Nanobody design against a Neisseria HEPN domain-containing protein

A phenylalanine on one helix of a HEPN domain-containing protein from Neisseria lay at the centre of the site covered by the starting nanobody. All structures and outcomes here were computed rather than measured, and real binding may differ.

Target sequence: MIDPKDFVDSAKTMIGENEIGNRNAVSRMYYGVYHTGLQFAFNCLGFTYTSGYSMHKQLIDFFKQQNRRDLKVIGRQMEKLRNARNEADYTLETYVSPEDAKLDLRMAFQTISQIQQLQERP

Starting nanobody: QGQLVESGGGLVQPGGSLRLSCADAGSLISSSVTAWYRQAPGKERELVARILSNGNKYYADFVKGRFTISRDNAKSTLYLQMNSLKPEDTAMYYCARLSLSWDGVYTYWGQGTRVTVSA

Here is the predicted structure of the unmutated complex.
């Protein structure tokens, strides 16, 4: 059994070795944030998944549509990280720099920290 | 996964009260999203009330103010207090536990307990 944050911790170790390491880091950190957000939304906010649409998109839209600014911010951060993951996974001709991966990593840790604070203060 | 066992159903007059209980042998209720559903003859199963892992509660519009969902974590038991019962509340009532999976939300059902509201 692992914690979703373990994906982000593992991603941190991949940055700087080579471009494939940077790409793998961006991909792994997004899944850490995604699973953290999914568990929080399901367990604490009443999120439920509807078949026929991407679960990733439904979750991000759920956060962005909340009537709370802190939840909307989380949703936008998750969307930016998902877009970075899509570029790293699918756009093979683009260069993924260690600097951009480190910026994404900072946002990933920030997003998880924000969610953890909300879980601790209902 | 544990087994969900409902009890507390029966025959009651309009305006009466019942308390439904759902015991979970697997002790998963205290950490889960759990709910009560109902199904009247010839109708689809419908949500009555839901309690989230953090204790937040949600009610269907038709039962708001009359029913109360609650949970006793020490006993791993889910409750539905039903007051001011009406003939249209007559149905089979089901306890449910909701679980996340990679491809959606899965529901684990109890066997149901019958509630009949009749003069």
């Amino acid at each position: 059994m692992i914690d979703p944050k373990d994906f982000v911790d593992s991603a941190k170790t991949m940055i700087g070795e080579n471009e494939i390491g940077n790409r793998n880091a961006v991909s792994r950190m997004y899944y850490g944030v995604y699973h953290t957000g999914l568990q929080f939304a399901f367990n604490c906010l009443g999120f439920t998944y509807t078949s026929g649409y991407s679960m990733h998109k439904q979750l991000i839209d759920f956060f962005k549509q909340q009537n709370r600014r802190d939840l909307k911010v989380i949703g936008r951060q998750m969307e930016k990280l998902r877009n970075a993951r899509n570029e790293a996974d699918y756009t093979l001709e683009t260069y993924v720099s260690p600097e951009d991966a480190k910026l994404d990593l900072r946002m990933a840790f920030q997003t998880i920290s924000q969610i953890q604070q909300l879980q601790e203060r209902p | 996964q544990g087994q969900l066992v409902e009890s507390g159903g029966g025959l009651v007059q309009p305006g009466g009260s019942l308390r439904l209980s759902c015991a979970d042998a697997g002790s998963l209720i205290s950490s889960s999203v759990t709910a009560w559903y109902r199904q009247a003859p010839g109708k689809e199963r419908e949500l009555v009330a839901r309690i989230l892992s953090n204790g937040n509660k949600y009610y269907a519009d038709f039962v708001k103010g009359r029913f109360t969902i609650s949970r006793d974590n020490a006993k791993s038991t889910l409750y539905l207090q039903m007051n001011s019962l009406k003939p249209e509340d007559t149905a089979m009532y089901y306890c449910a536990r909701l679980s996340l999976s990679w491809d959606g939300v899965y529901t684990y059902w109890g066997q149901g307990t019958r509630v009949t509201v009749s003069a």

Numbering runs sequentially along each chain, not by an antibody scheme, and all mutations were in the binder. Initially, binder V33 in CDR1 and L98, L100 and V105 in CDR3 gathered around target F42. In CDR2, binder L52, S53 and N54 lay along target N43 to G46, where the helix gives way to a loop.

The first variant combined S53→K, K57→T and Y58→Q in CDR2 and was a better predicted binder, so all three mutations were carried forward. Y58 had only grazed target L45, whereas the flexible glutamine hydrogen-bonded to its backbone. K53 kept the backbone pairing with target N43 but lost serine's additional hydrogen bond, and binder N54 lost its own pairing with N43. Position 57 made no lasting contact either way. The Q58 bond was a plausible source of the gain, though it was not tested alone.

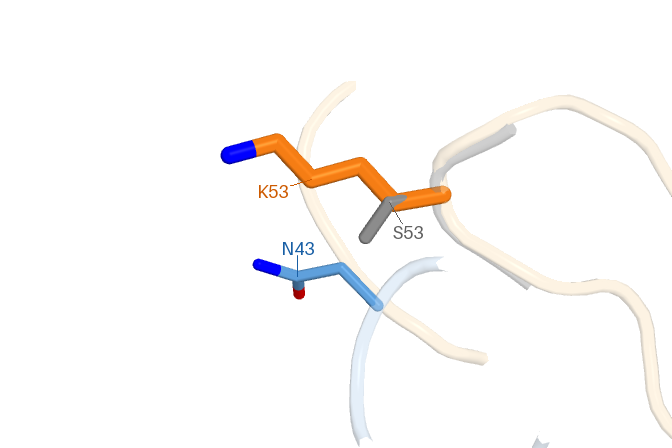
S53→K beside target N43, with the old side chain gray, the new one orange and the target's residues blue. Here and below, any dashes link polar atoms that lie close in one sampled model; only those that persist from model to model count as bonds in the text.

With S99→G and L100→H in CDR3, the modelled interface deteriorated sharply, and the binder could not be placed reliably. L100 had rested against target L38, Q39 and F42, while S99 skimmed F42. Polar histidine may have suited that largely nonpolar patch badly, and glycine may have loosened the loop.

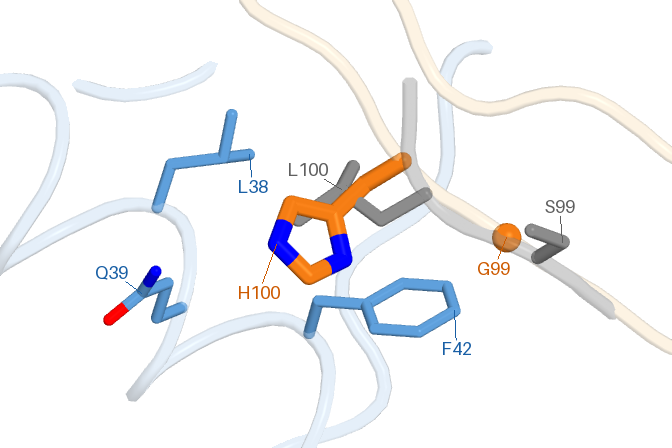
L100→H and S99→G with target L38, Q39 and F42.

R50→Y in CDR2, together with L100→W, gave a far poorer predicted binder with no dependable placement. R50 had hydrogen-bonded to the backbone of target G46. Tyrosine perhaps could not reproduce that bond, and tryptophan may have been too bulky for leucine's place.

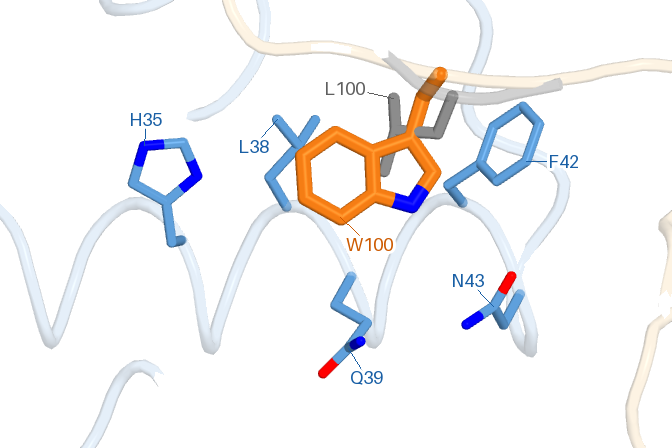
L100→W among target H35, L38, Q39, F42 and N43.

A variant carrying L52→I in CDR2 and W102→L and V105→T in CDR3 was a much poorer predicted binder, its position uncertain. L52 had lain against target C44, L45 and G46, and V105 against F42, while W102 had no steady partner. Altered branching at 52 or a hydroxyl beside the phenyl ring could have been responsible.

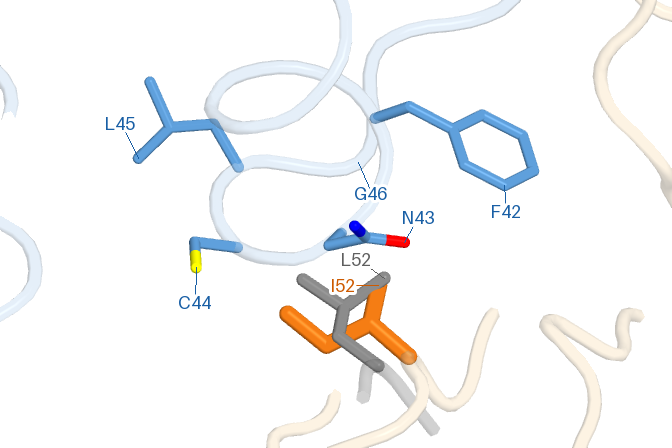
L52→I beside target F42 to G46.

V33→M and V105→I improved the modelled interface, and both joined the best design so far. Each valine had packed only against target F42. Keeping that contact, methionine also reached target G46 and T48, and isoleucine reached F47 and Y49. Binder N54 regained its backbone pairing with target N43. The larger nonpolar side chains apparently extended the packing from the helix onto the adjoining loop.

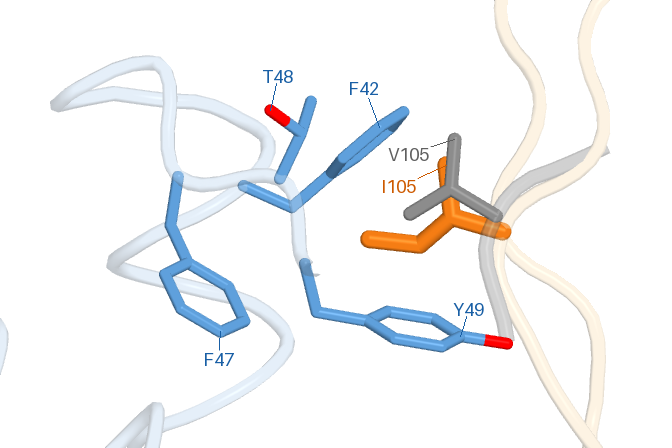
V105→I with target F42, F47, T48 and Y49.

The reversion M33→V, combined with L98→S and S99→R, made a poorer predicted binder. Position 33 lost its reach to target G46 and T48, and binder R50 lost its hold on G46. S98 still met target F42, though presumably with less nonpolar surface than leucine, and R99 stayed as marginal as the serine had been.

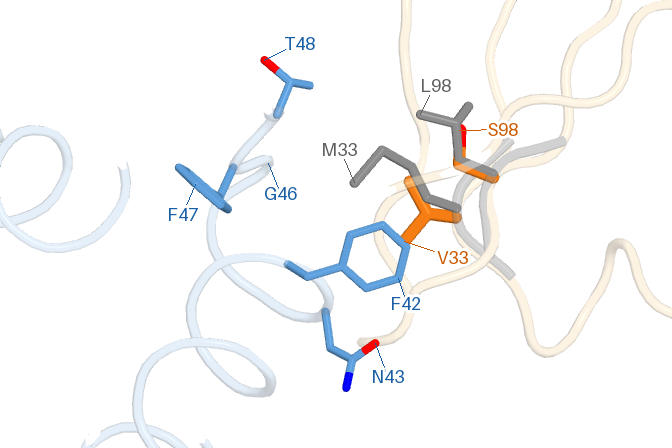
M33→V and L98→S near target F42, N43 and G46 to T48.

After M33→Y, Q58→Y and L100→T, the modelled interface deteriorated greatly, leaving no trustworthy arrangement. The variant gave up the glutamine that bonded to target L45 and changed side chains around target F42, one to a rigid ring and one to something smaller and more polar. Any of these could have mattered.

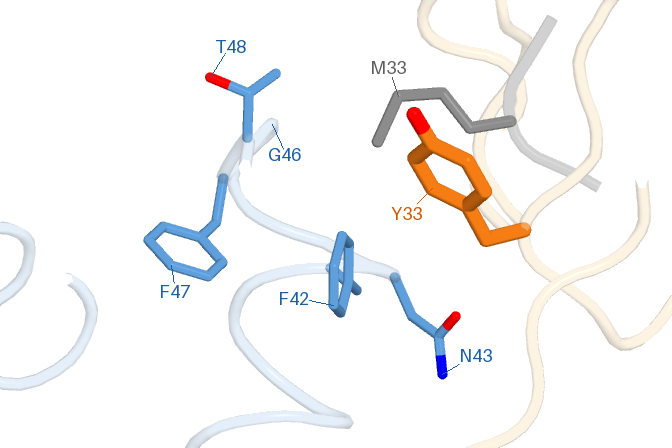
M33→Y near target F42, N43 and G46 to T48.

Pairing M33→Q with L100→F produced a far poorer predicted binder whose contacts could not be established. Glutamine is about as long as methionine but polar, which may have weakened packing on target F42. Phenylalanine kept position 100 nonpolar, but its flat ring may have fitted poorly against target L38 and Q39.

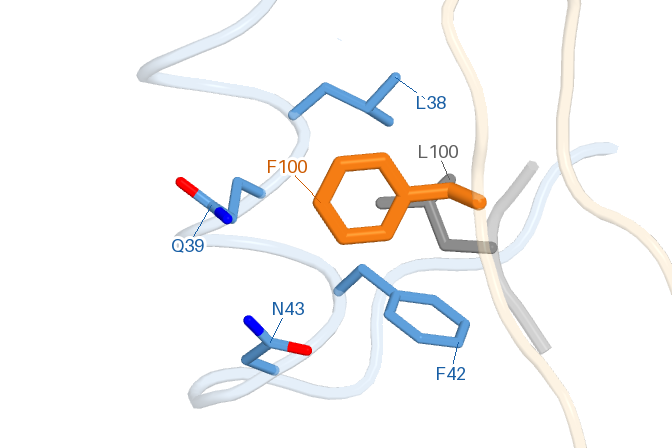
L100→F with target L38, Q39, F42 and N43.

M33→V with G104→I in CDR3 left the modelled interface about as good as before, and neither mutation was kept. Valine again met only target F42, and binder N54 lost its pairing with target N43. I104 brushed target Y49, as glycine had, but no longer M55. Meanwhile binder W102 gained packing on target F7, and binder D103 on M55, so gains and losses may have cancelled.

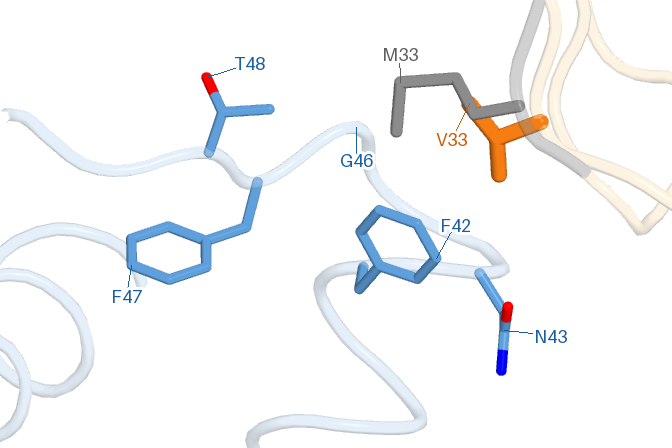
M33→V beside target F42, N43 and G46 to T48.

The variant with L52→A and W102→Q was a much poorer predicted binder and found no settled position. W102 had only skimmed target Y31 and H35, so losing leucine's cover over target C44 to G46 seemed the likelier cause, although the mutations were not separated.

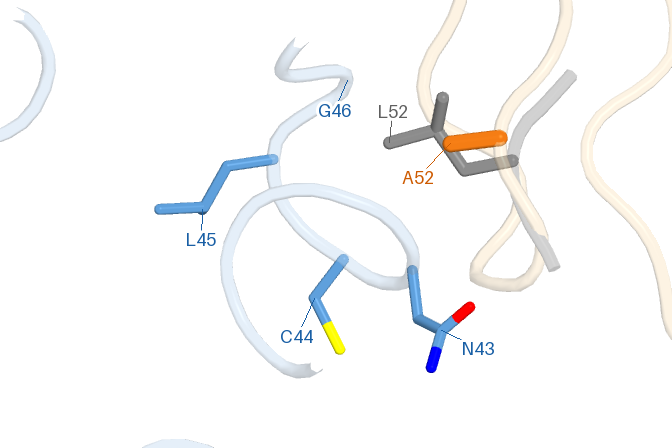
L52→A beside target N43 to G46.

M33→W and W102→K caused the modelled interface to deteriorate severely, with no reliable placement. A broad indole may not have fitted where slender methionine lay against target F42, G46 and T48. Lysine also introduced a charge at a position that had been near target Y31 and H35.

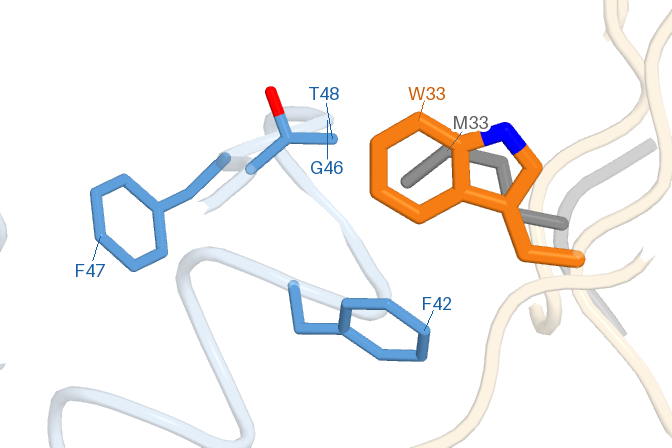
M33→W with target F42, G46, F47 and T48.

Within CDR2, R50→S and L52→H yielded a far poorer predicted binder of uncertain orientation. Both original side chains had contacted target G46. Serine was probably too short to make arginine's hydrogen bond, and histidine may have covered the end of the helix less well than leucine.

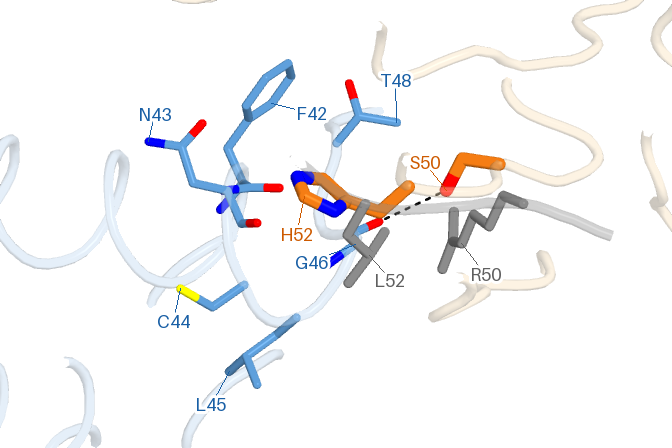
L52→H and R50→S near target F42 to G46 and T48.

L98→M with L100→I gave a poorer predicted binder. M98 still packed against target F42, and I100 against L38, Q39 and F42, so the contacts did not explain the decline. Leucine's particular shape may have fitted better at one or both positions.

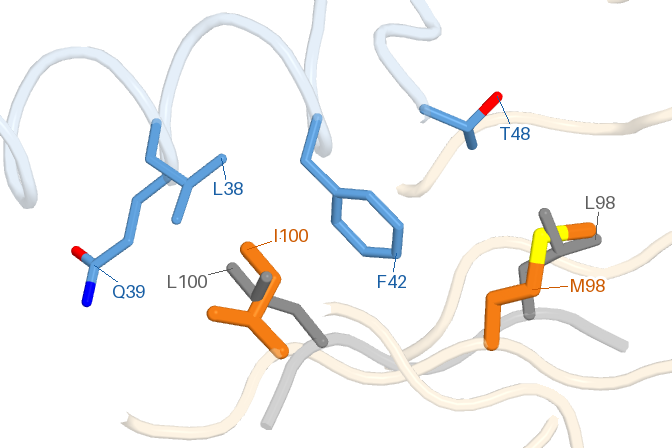
L100→I and L98→M with target L38, Q39, F42 and T48.

When Q58→Y was joined by I105→L, the modelled interface deteriorated steeply and no clear arrangement remained. Q58 had bonded to target L45, and I105 had lain against target F42, F47 and Y49. Since the starting design had been placed on the target with Y58, the changed branching at 105, or the combination, may have contributed.

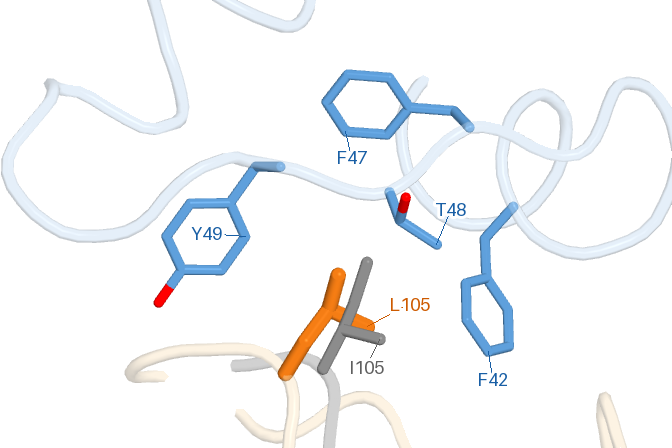
I105→L beside target F42, F47, T48 and Y49.

L100→T and I105→L together made a much poorer predicted binder that could not be positioned with confidence. Both replaced CDR3 side chains resting on target F42, perhaps spoiling their fit around its ring. Each had appeared in an earlier unfavorable variant, but never alone.

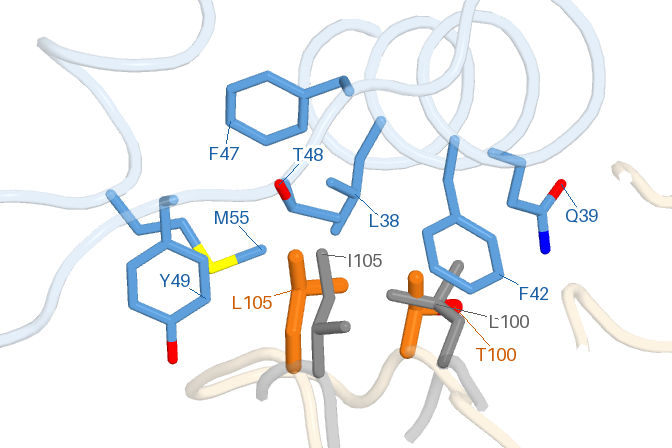
I105→L and L100→T with target L38, Q39, F42, F47 to Y49 and M55.

With L98→F, L100→H and G104→L, all in CDR3, the modelled interface deteriorated heavily and the new contacts were unresolved. Rings in place of both leucines may have crowded target F42. Position 104 had accepted isoleucine earlier, making it a less likely cause.

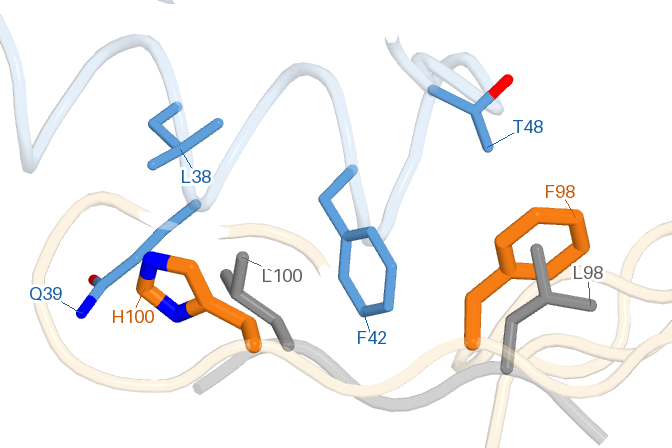
L100→H and L98→F near target L38, Q39, F42 and T48.

W102→G and G104→V gave a better predicted binder, which became the best design so far. Both positions stayed peripheral: G102 grazed target H35 and L38 instead of Y31 and H35, and V104 brushed Y49. Between them, however, binder D103 gained packing on target Y34 and a backbone hydrogen bond to target Y49. Moving the flexible glycine from 104 to 102 may have let the loop settle closer.

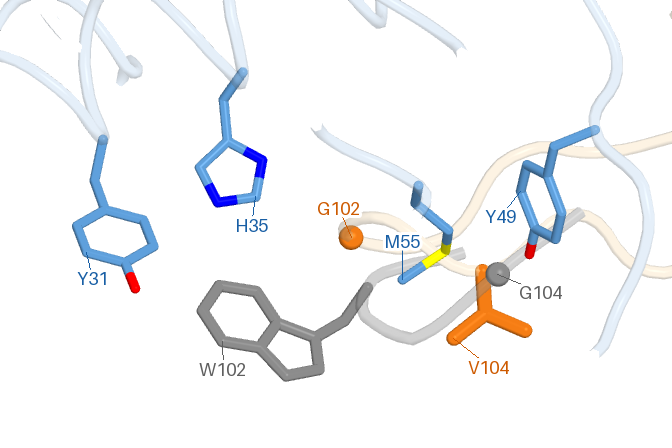
W102→G and G104→V with target Y31, H35, Y49 and M55.

R50→D, L98→F and G102→V resulted in a far poorer predicted binder without a dependable placement. Short, acidic aspartate could not donate arginine's hydrogen bond to target G46. Phenylalanine may also have crowded target F42, and valine may have stiffened the loop.

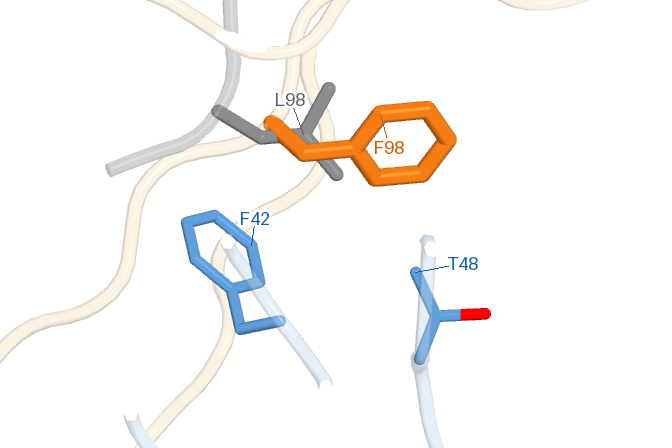
L98→F beside target F42 and T48.

The best design overall carried V33→M, S53→K, K57→T, Y58→Q, W102→G, G104→V and V105→I. It was a far better predicted binder than the start, with an interface modelled at moderate confidence.

Final nanobody: QGQLVESGGGLVQPGGSLRLSCADAGSLISSSMTAWYRQAPGKERELVARILKNGNTQYADFVKGRFTISRDNAKSTLYLQMNSLKPEDTAMYYCARLSLSGDVIYTYWGQGTRVTVSA

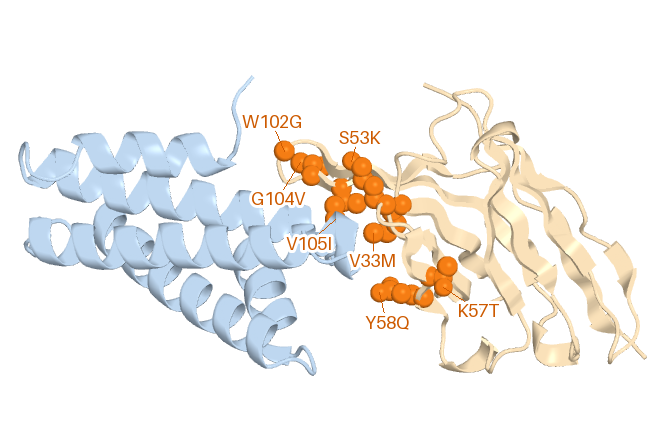
The whole final complex, with the target pale blue, the binder pale orange and side chains that differ from the start as orange spheres.

Against this target, the predictions favored nonpolar, non-aromatic side chains around F42: leucine at binder 98 and 100, isoleucine at 105 and methionine at 33, although valine at 33 was tolerated in one combination. Along target N43 to G46, they favored leucine at binder 52, hydrogen bonds from R50 and Q58 to the target backbone, and backbone pairing through 53 and 54. In CDR3, glycine at 102 with valine at 104 accompanied the contacts of D103 with target Y34 and Y49. Because mutations always came in groups, these preferences remained inferences. The predictions argued against rings or polar side chains around target F42, swapping leucine and isoleucine at binder 52, 100 or 105, and replacing binder R50.